# Mutating a minibinder against flagellar FliJ

The target is the flagellar FliJ protein from Methylophaga.

Target sequence: MSRSRKLDPVIEMARKATESELQKLGQQNALLQQEQFQLDDLLQYRAEYLSRFRQADPMVMTAKKALDLRSFLAKLDQAILSQESQVKSANEKVERQQKMWLQARNKEQAIDALMARYEATELKKQLKREQAEADEHTNGVWLRNRNK

Starting binder, 88 residues: MLEELDKLYEIAANPKSTVSELRAAFERLIEIADAYGIDHFNLKYQVRFYFLLSKGRPLTEEQKEDLREVLMVNVEAVKEEVEEQEAQ

Modelled complex:
């Protein structure tokens, strides 16, 4: 059994590992985009809320409504801070997953190169064997014709 | 209309109501407020905040309780205004 055939399960595992890490990277990128979109939505929501609040001049300035608005703004700002943390965490996960994908791809490429060398060596051995058989055949035919 | 508002209050007050059921109650409350010309700006912003949060991840039990409370308070406010307009 050739060395390249003994490596077939190894390269197959390496290719599957690279594909798996790429799929995880795609998933992490999608999650990062979702977190960024959520943050943008919260920021836009905050801007619209404050704009409406500034425009509502004599509108409903009871103490109860003013307290409710301030309490809600605090909850909104807290949610924005939490979402900023989620975006940062998601970005860190993307960066880590990128490194893992690169490691898997680099390992796969190293194994590909090894297999290519073994296949080239095997081909070289086959060609030497075929040349020797051709030379023996030619010598045999040539020698038979001389003896005959 | 007042009977329907009582039903919305019961949905909002029920701890077992799903977020989907609370959304349906909110949308119906807005329809009623619109029909009576009641300003629902704060209601829309206060409630939409929780639905915006739920797009990213499921609401915590505390957040669901806050949503229910906001809805209950606003159903009562709309009901009071409806009662005043129908008494005319």
């Amino acid at each position: 059994m050739s060395r390249s055939r003994k490596l077939d399960p190894v390269i197959e595992m390496a290719r599957k590992a690279t594909e798996s890490e790429l799929q995880k990277l795609g998933q992490q990128n999608a999650l990062l985009q979702q977190e960024q979109f959520q943050l943008d939505d919260l920021l836009q929501y905050r801007a619209e809320y404050l704009s409406r609040f500034r425009q509502a001049d004599p509108m409903v300035m009871t103490a109860k409504k003013a307290l409710d608005l301030r309490s809600f703004l605090a909850k909104l700002d807290q949610a924005i801070l939490s979402q900023e943390s989620q975006v940062k965490s998601a970005n860190e996960k993307v960066e880590r997953q990128q490194k893992m994908w690169l490691q898997a791809r680099n390992k796969e490429q190293a194994i590909d190169a090894l297999m290519a060398r073994y296949e080239a060596t095997e081909l070289k051995k086959q060609l030497k064997r075929e040349q020797a058989e051709a030379d023996e055949h030619t010598n045999g035919v040539w020698l038979r014709n001389r003896n005959k | 209309m007042l009977e329907e508002l009582d039903k919305l209050y019961e949905i909002a007050a029920n701890p077992k109501s799903t977020v989907s059921e609370l959304r349906a109650a909110f949308e119906r409350l807005i329809e009623i407020a619109d029909a009576y010309g009641i300003d629902h700006f704060n209601l829309k912003y206060q409630v939409r905040f929780y639905f915006l949060l739920s797009k990213g991840r499921p609401l915590t039990e505390e957040q669901k309780e806050d949503l229910r409370e906001v809805l209950m308070v606003n159903v009562e406010a709309v009901k009071e205004e409806v009662e005043e307009q129908e008494a005319q």

Every structure and every change in binding here is predicted by computation, with nothing measured.

## Q46G+L53Y

We begin in the binder's third helix, with Q46G+L53Y. Q46 rests against target F72, while L53 only grazes target Q38, L42 and A79.

Predicted binding is sharply reduced, so the starting design remains the current lead. The mutant cannot be placed reliably on the target. Glycine may weaken the helix and tyrosine may crowd the interface, but we cannot separate their effects.

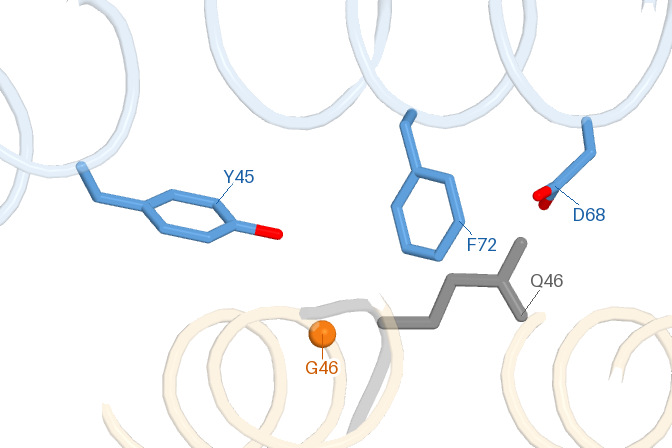
Q46G near target Y45, D68 and F72, with the old side chain in gray, the new one in orange and target residues in blue. In every panel, a dashed line is a polar contact in that particular model; the discussion ignores those that don't recur across predictions.

## F49R+L52K+D66R

Next comes F49R+L52K+D66R. Binder F49 lies among target L42, Y45, F72, L76 and A79. L52 contacts target D41, L42 and Y45, and D66 forms a salt bridge with target K75.

The combination is computed to be strongly unfavorable, and no dependable bound arrangement emerges. It plausibly pushes positive charges into a largely hydrophobic surface while turning attraction to target K75 into repulsion.

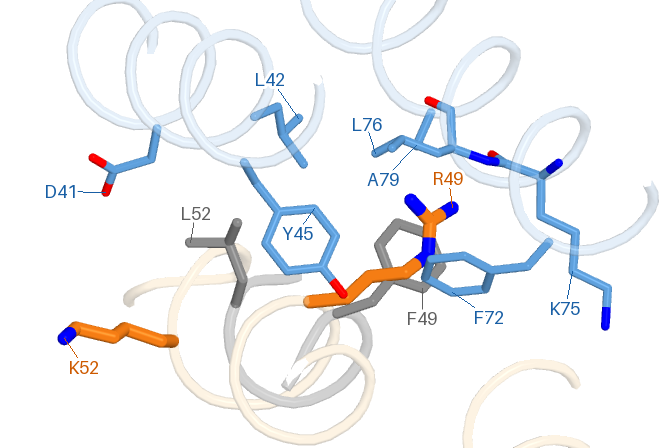
F49R and L52K, overlaid on the earlier design's pose, with target D41, L42, Y45, F72, K75, L76 and A79.

## D39F+Y45E+L52K

This design combines L52K with D39F, at a loop position without a steady partner, and Y45E. Binder Y45 lies against the target's own Y45, E48 and Y49, and hydrogen-bonds to that glutamate.

It underperforms badly in silico, and its position on the target is uncertain. Replacing nonpolar contact surface with charges is again a likely cause, though no single mutation can be blamed.

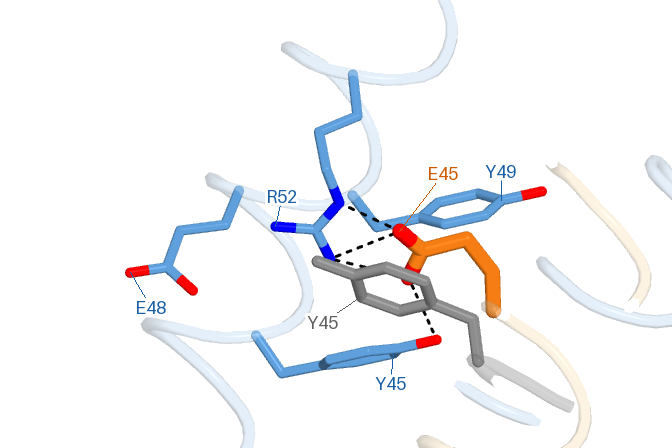
Y45E beside target Y45, E48, Y49 and R52.

## G56A

G56A adds a methyl group at the end of the third helix, where glycine makes only faint contact with target Q38.

The mutation is predicted to be advantageous, and this design becomes the current lead. A56 now sits against target Q38. That added contact may explain the gain, along with alanine's greater preference for a helix.

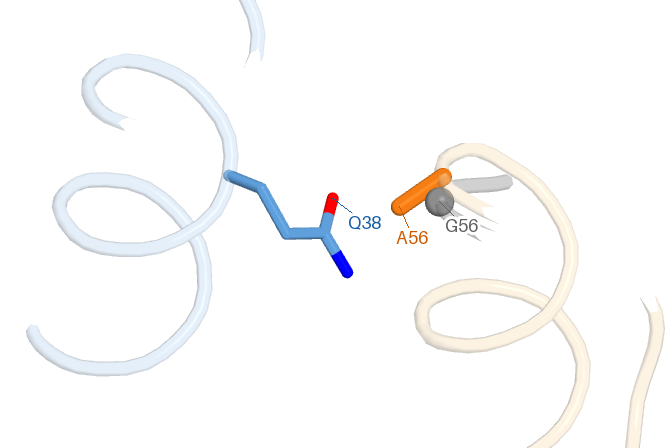
G56A beside target Q38.

## D39E

D39E lengthens an acidic side chain in a binder loop, where it has no lasting contact with the target.

Predicted binding is essentially unchanged, so we keep D39. Glutamate finds no steady partner either, which fits a neutral result.

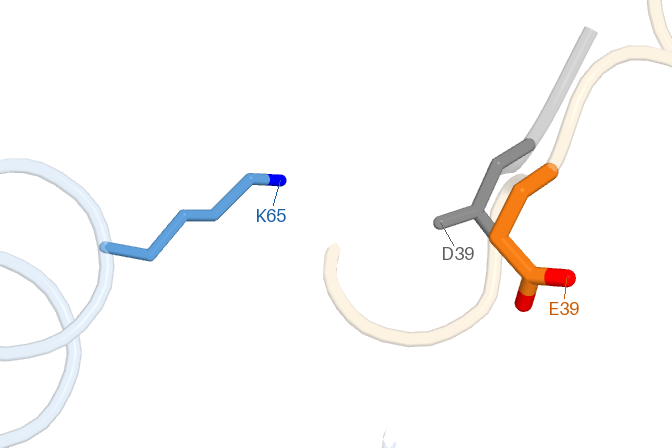
D39E with target K65.

## F41W+K44R+R48G

Now consider F41W+K44R+R48G, all in the third helix. In the current lead, F41 touches target R52 and F53, while K44 and R48 just brush target Y45.

This design outperforms the current lead in silico and replaces it. W41 lies against target R52, positions 44 and 48 remain marginal, and binder F49 gains contact with target K75. A broader ring or a small shift of the helix might help, but the contacts do not single out a cause.

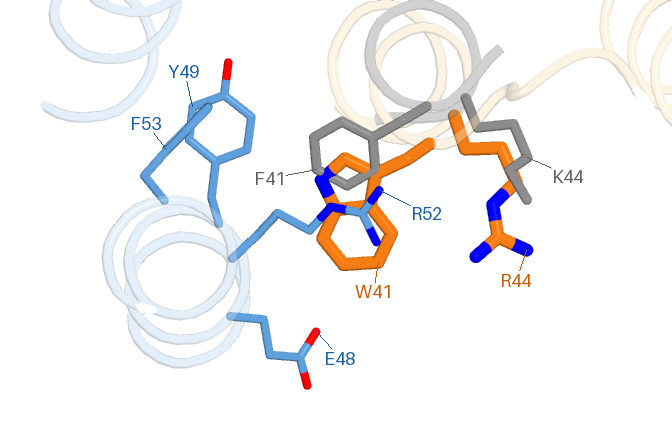
F41W and K44R near target E48, Y49, R52 and F53.

## E4V

E4V removes a charge from the binder's first helix, at a position with no regular target contact.

The mutation is predicted to be tolerated, without a gain, and is not kept. Valine likewise stays clear of the target, probably too far away to matter.

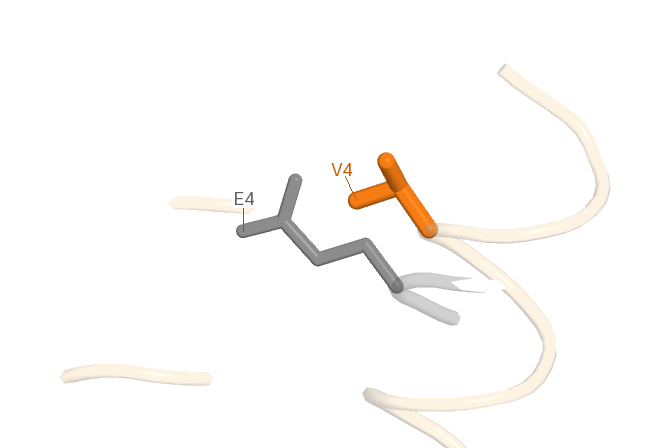
E4V, with no target residue near enough to draw.

## F49Y+R57K

F49Y+R57K pairs two conservative mutations. Binder F49 now contacts target Y45, F72, K75, L76 and A79. R57, in the loop after the third helix, forms a salt bridge with target E35, hydrogen-bonds to target Q83 and leans on target Q86.

Predicted binding is reduced. Y49 keeps the ring's contacts, but K57 retains only the salt bridge. Binder Y50 gains a hydrogen bond to target K75, while L52 loses its backbone bond to target Q38. Lysine probably cannot match arginine's broad, branched tip, although the tyrosine hydroxyl may also carry a cost.

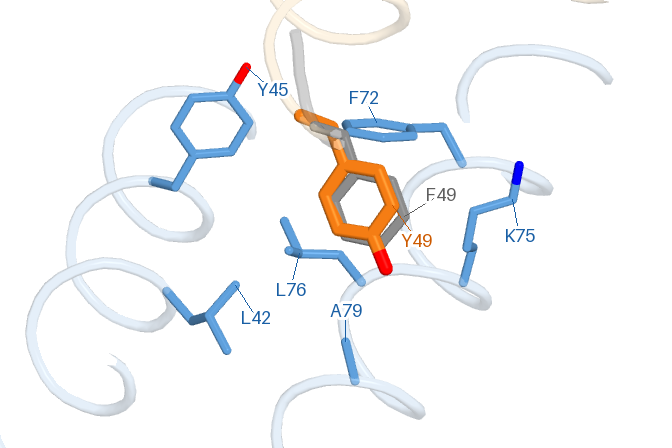
F49Y among target L42, Y45, F72, K75, L76 and A79.

## Y45M

Y45M puts a flexible side chain in place of the binder ring that touches target Y45, E48 and Y49 and hydrogen-bonds to E48.

The change is computed to be neutral, and tyrosine stays. Methionine reaches the same neighbors without the bond to target E48, suggesting that covering this surface matters more than that bond.

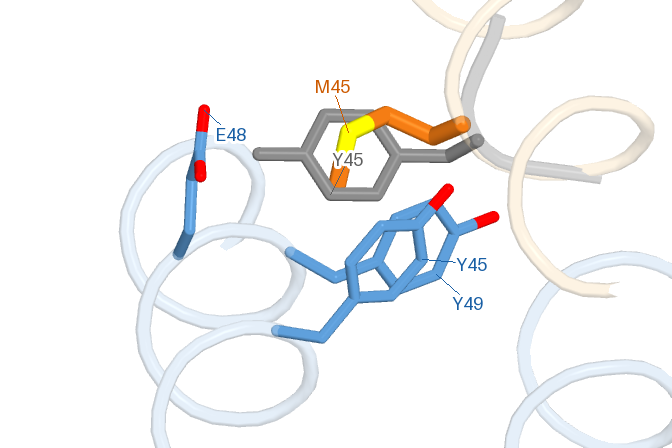
Y45M against target Y45, E48 and Y49.

## R57P

With R57P, proline replaces the loop arginine that engages target E35, Q83 and Q86.

This is predicted to be severely damaging. P57 has no steady contact, binder L52 loses touch with target D41, and A56 with target Q38. Beyond removing arginine's interactions, proline's constrained backbone may disturb the end of the neighboring helix.

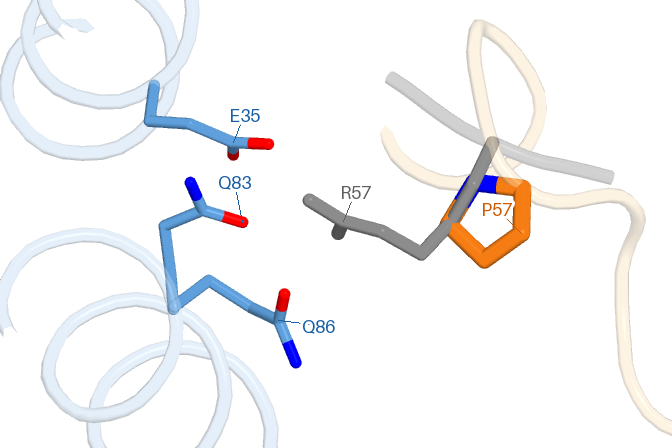
R57P with target E35, Q83 and Q86.

## L53F

L53F enlarges the third-helix leucine that only skims target Q38, L42 and A79.

The design underperforms by a wide margin in silico. The new phenylalanine makes closer contact with target A79, so the contacts alone do not explain the loss. Perhaps the space is too tight for a ring, which would also fit the earlier design containing L53Y.

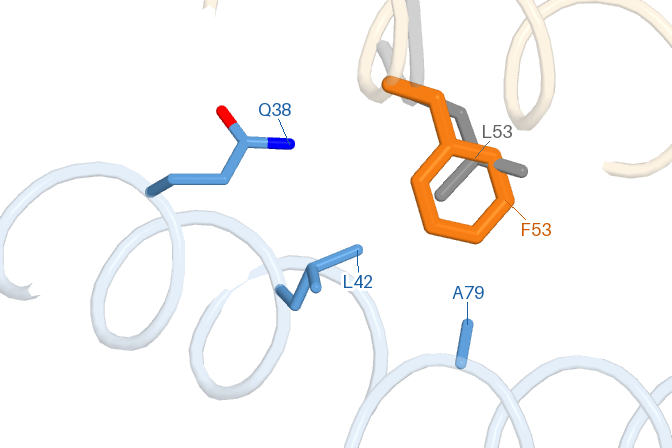
L53F near target Q38, L42 and A79.

## Y45F

Y45F removes only the hydroxyl through which the binder's tyrosine can hydrogen-bond to target E48.

Predicted binding stays about level, and the current lead stands. Phenylalanine preserves the contacts with target Y45, E48 and Y49. As with methionine, the side-chain hydrogen bond appears dispensable.

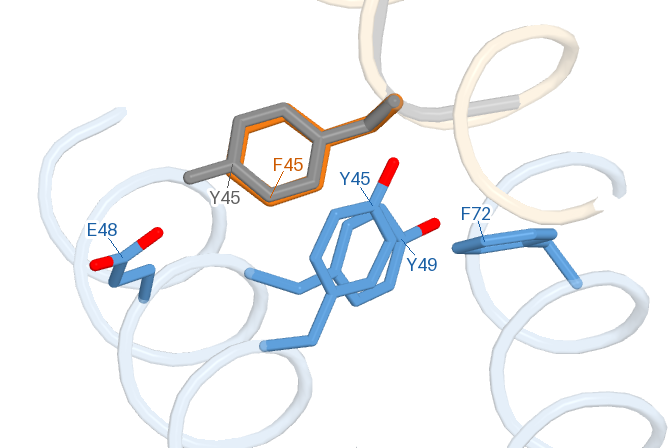
Y45F with target Y45, E48, Y49 and F72.

## F49L+R57D

F49L+R57D shrinks the side chain facing target F72, L76 and A79, and reverses the charge facing target E35.

The pair is computed to be unfavorable. L49 still reaches target Y45, F72 and L76 but loses K75 and A79, and D57 has no steady partner. Binder L53 gains contact with target A79, and D66 a salt bridge with target K75. These apparently cannot offset the smaller side chain, the reversed charge, or both.

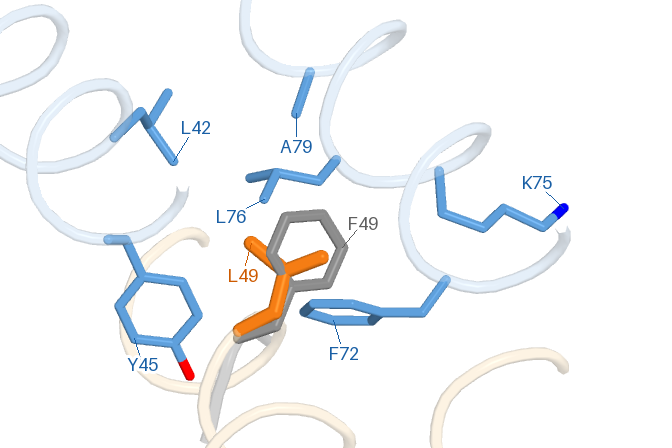
F49L among target L42, Y45, F72, K75, L76 and A79.

## N42A+N74F

N42A+N74F replaces two binder asparagines. N42, in the third helix, lightly touches target Y49 and L69, while N74, in the fourth, has no consistent target contact.

Predicted binding is improved, and both mutations join the current lead. A42 only grazes target L69, and F74 stays off the interface. Binder W41 now reaches target L69 and Y50 hydrogen-bonds to target K75, while binder Y45 loses its bond to target E48. Either mutation may help the helices settle against the target.

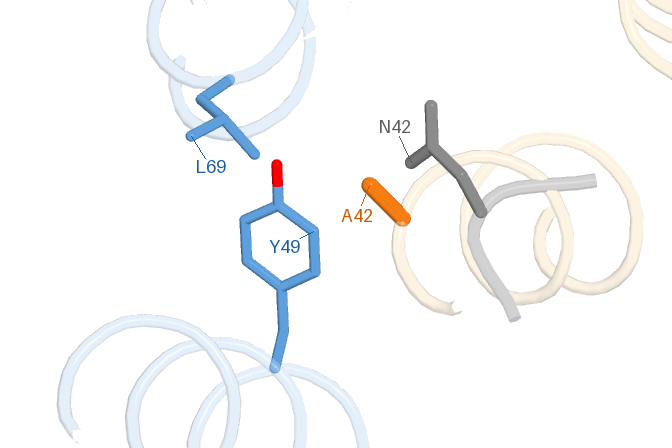
N42A near target Y49 and L69.

## L52A

L52A trims the binder leucine that lies across target D41, L42 and Y45 and bonds through its backbone to target Q38.

The design underperforms in silico. A52 keeps the backbone bond and the contact with target Y45, but no longer reaches target D41 or L42. That lost coverage probably outweighs new contacts from binder Y45 to target R52 and from L53 to target L42.

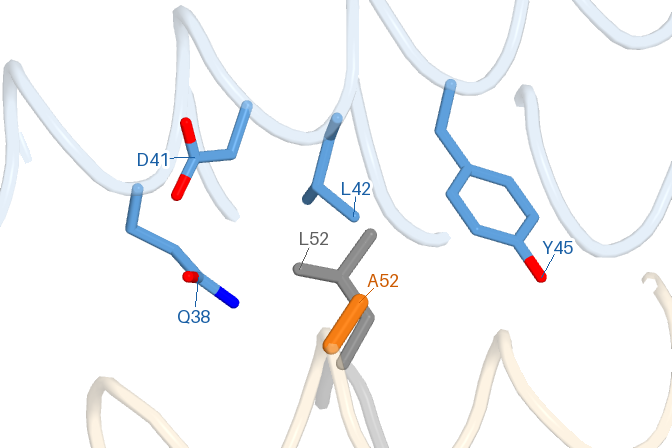
L52A with target Q38, D41, L42 and Y45.

## L52A+A56H+R57Y

Here L52A is joined by A56H and R57Y. Binder A56 rests on target Q38, between L52 and the arginine that engages target E35, Q83 and Q86.

Predicted binding is greatly reduced. H56 contacts target Q34 and hydrogen-bonds to target Q38, but A52 is left with only a glancing contact. Y57 offers just a hydrogen bond to target E35. The new polar bonds seem a poor exchange for what leucine and arginine provide.

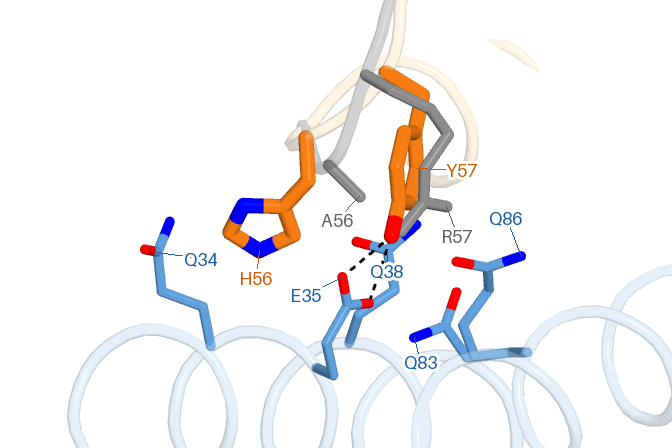
R57Y and A56H with target Q34, E35, Q38, Q83 and Q86.

## R57M

R57M offers a long but uncharged side chain where arginine meets target E35, Q83 and Q86.

The mutation is predicted to be damaging. Methionine holds none of those partners. Length alone seems insufficient, which points to arginine's charge and hydrogen-bond donors as the useful features.

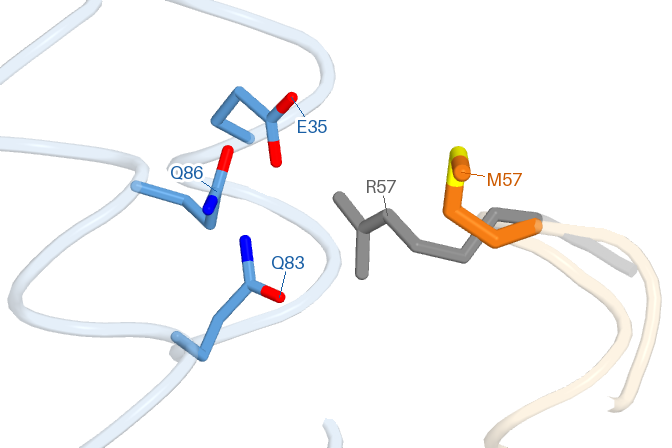
R57M with target E35, Q83 and Q86.

## F49R

F49R now appears alone, replacing the binder ring nestled among target Y45, F72, K75, L76 and A79.

It is computed to be unfavorable. R49 keeps only a backbone hydrogen bond with target Y45 and contact with target F72, and binder Y50 loses its bond to target K75. A positive charge is probably ill suited to this hydrophobic patch with a lysine at its edge.

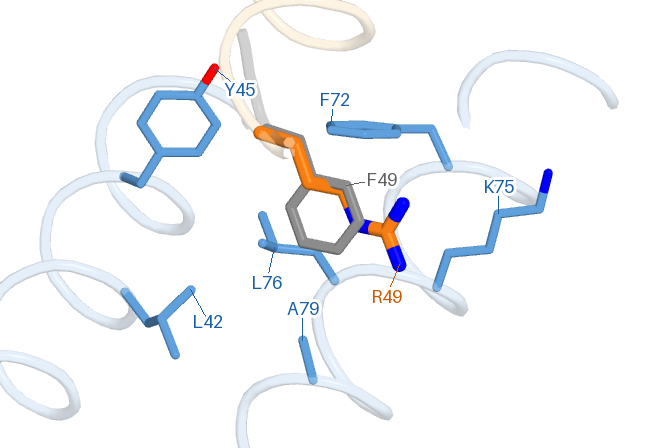
F49R among target L42, Y45, F72, K75, L76 and A79.

## L52E+L53P

L52E+L53P changes adjacent leucines in the third helix. The first covers target D41, L42 and Y45, and the second brushes target Q38, L42 and A79.

The pair is predicted to be highly damaging, and no trustworthy bound structure results. Glutamate could be repelled by target D41, and proline could break the helix that carries most of the interface.

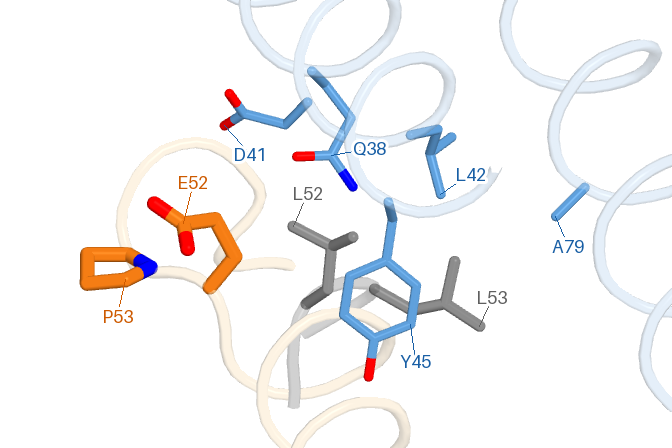
L52E and L53P, overlaid on the earlier design's pose, with target Q38, D41, L42, Y45 and A79.

## F41W+N42A+K44R+R48G+G56A+N74F

The best design overall accumulates G56A, then F41W+K44R+R48G, then N42A+N74F. It far outperforms the starting binder in silico, and its interface is predicted with confidence.

Final sequence: MLEELDKLYEIAANPKSTVSELRAAFERLIEIADAYGIDHWALRYQVGFYFLLSKARPLTEEQKEDLREVLMVFVEAVKEEVEEQEAQ

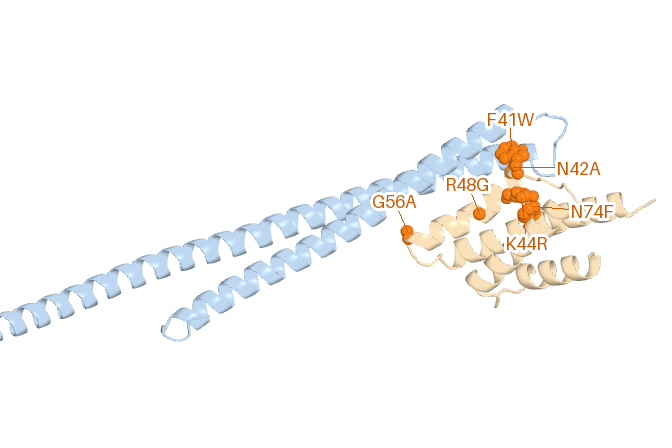
The whole final complex, with the target in pale blue, the binder in pale orange and the side chains that differ from the start as orange spheres.

## What FliJ wants from a binder

The predictions favor a helix with a hydrophobic face, bordered by matching charges. At its center, they favor phenylalanine at binder position 49, against target Y45, F72, L76 and A79, and leucine at 52, across target D41, L42 and Y45. Binder position 45 accepts tyrosine, phenylalanine or methionine, so a sizeable, mostly nonpolar side chain appears sufficient. Binder Q46 adds contact with target F72, and W41 lies against target Y49, R52, F53 and L69, although tryptophan's own contribution is never isolated.

At the helix's other end, the predictions prefer alanine over glycine at 56, and arginine at 57 to engage target E35, Q83 and Q86. Every design replacing that arginine has lower predicted binding. The final model also holds salt bridges from binder D39, K55 and D66 to target R52, D41 and K75, respectively, and a hydrogen bond from Y50 to target K75, though their individual value is not established.

The predictions argue against charge at binder position 49, a shortened side chain at 52, an aromatic ring at 53 and proline at 57. Charges at 45 or 52, glycine at 46 and proline at 53 also look risky, though that evidence comes only from combined mutations.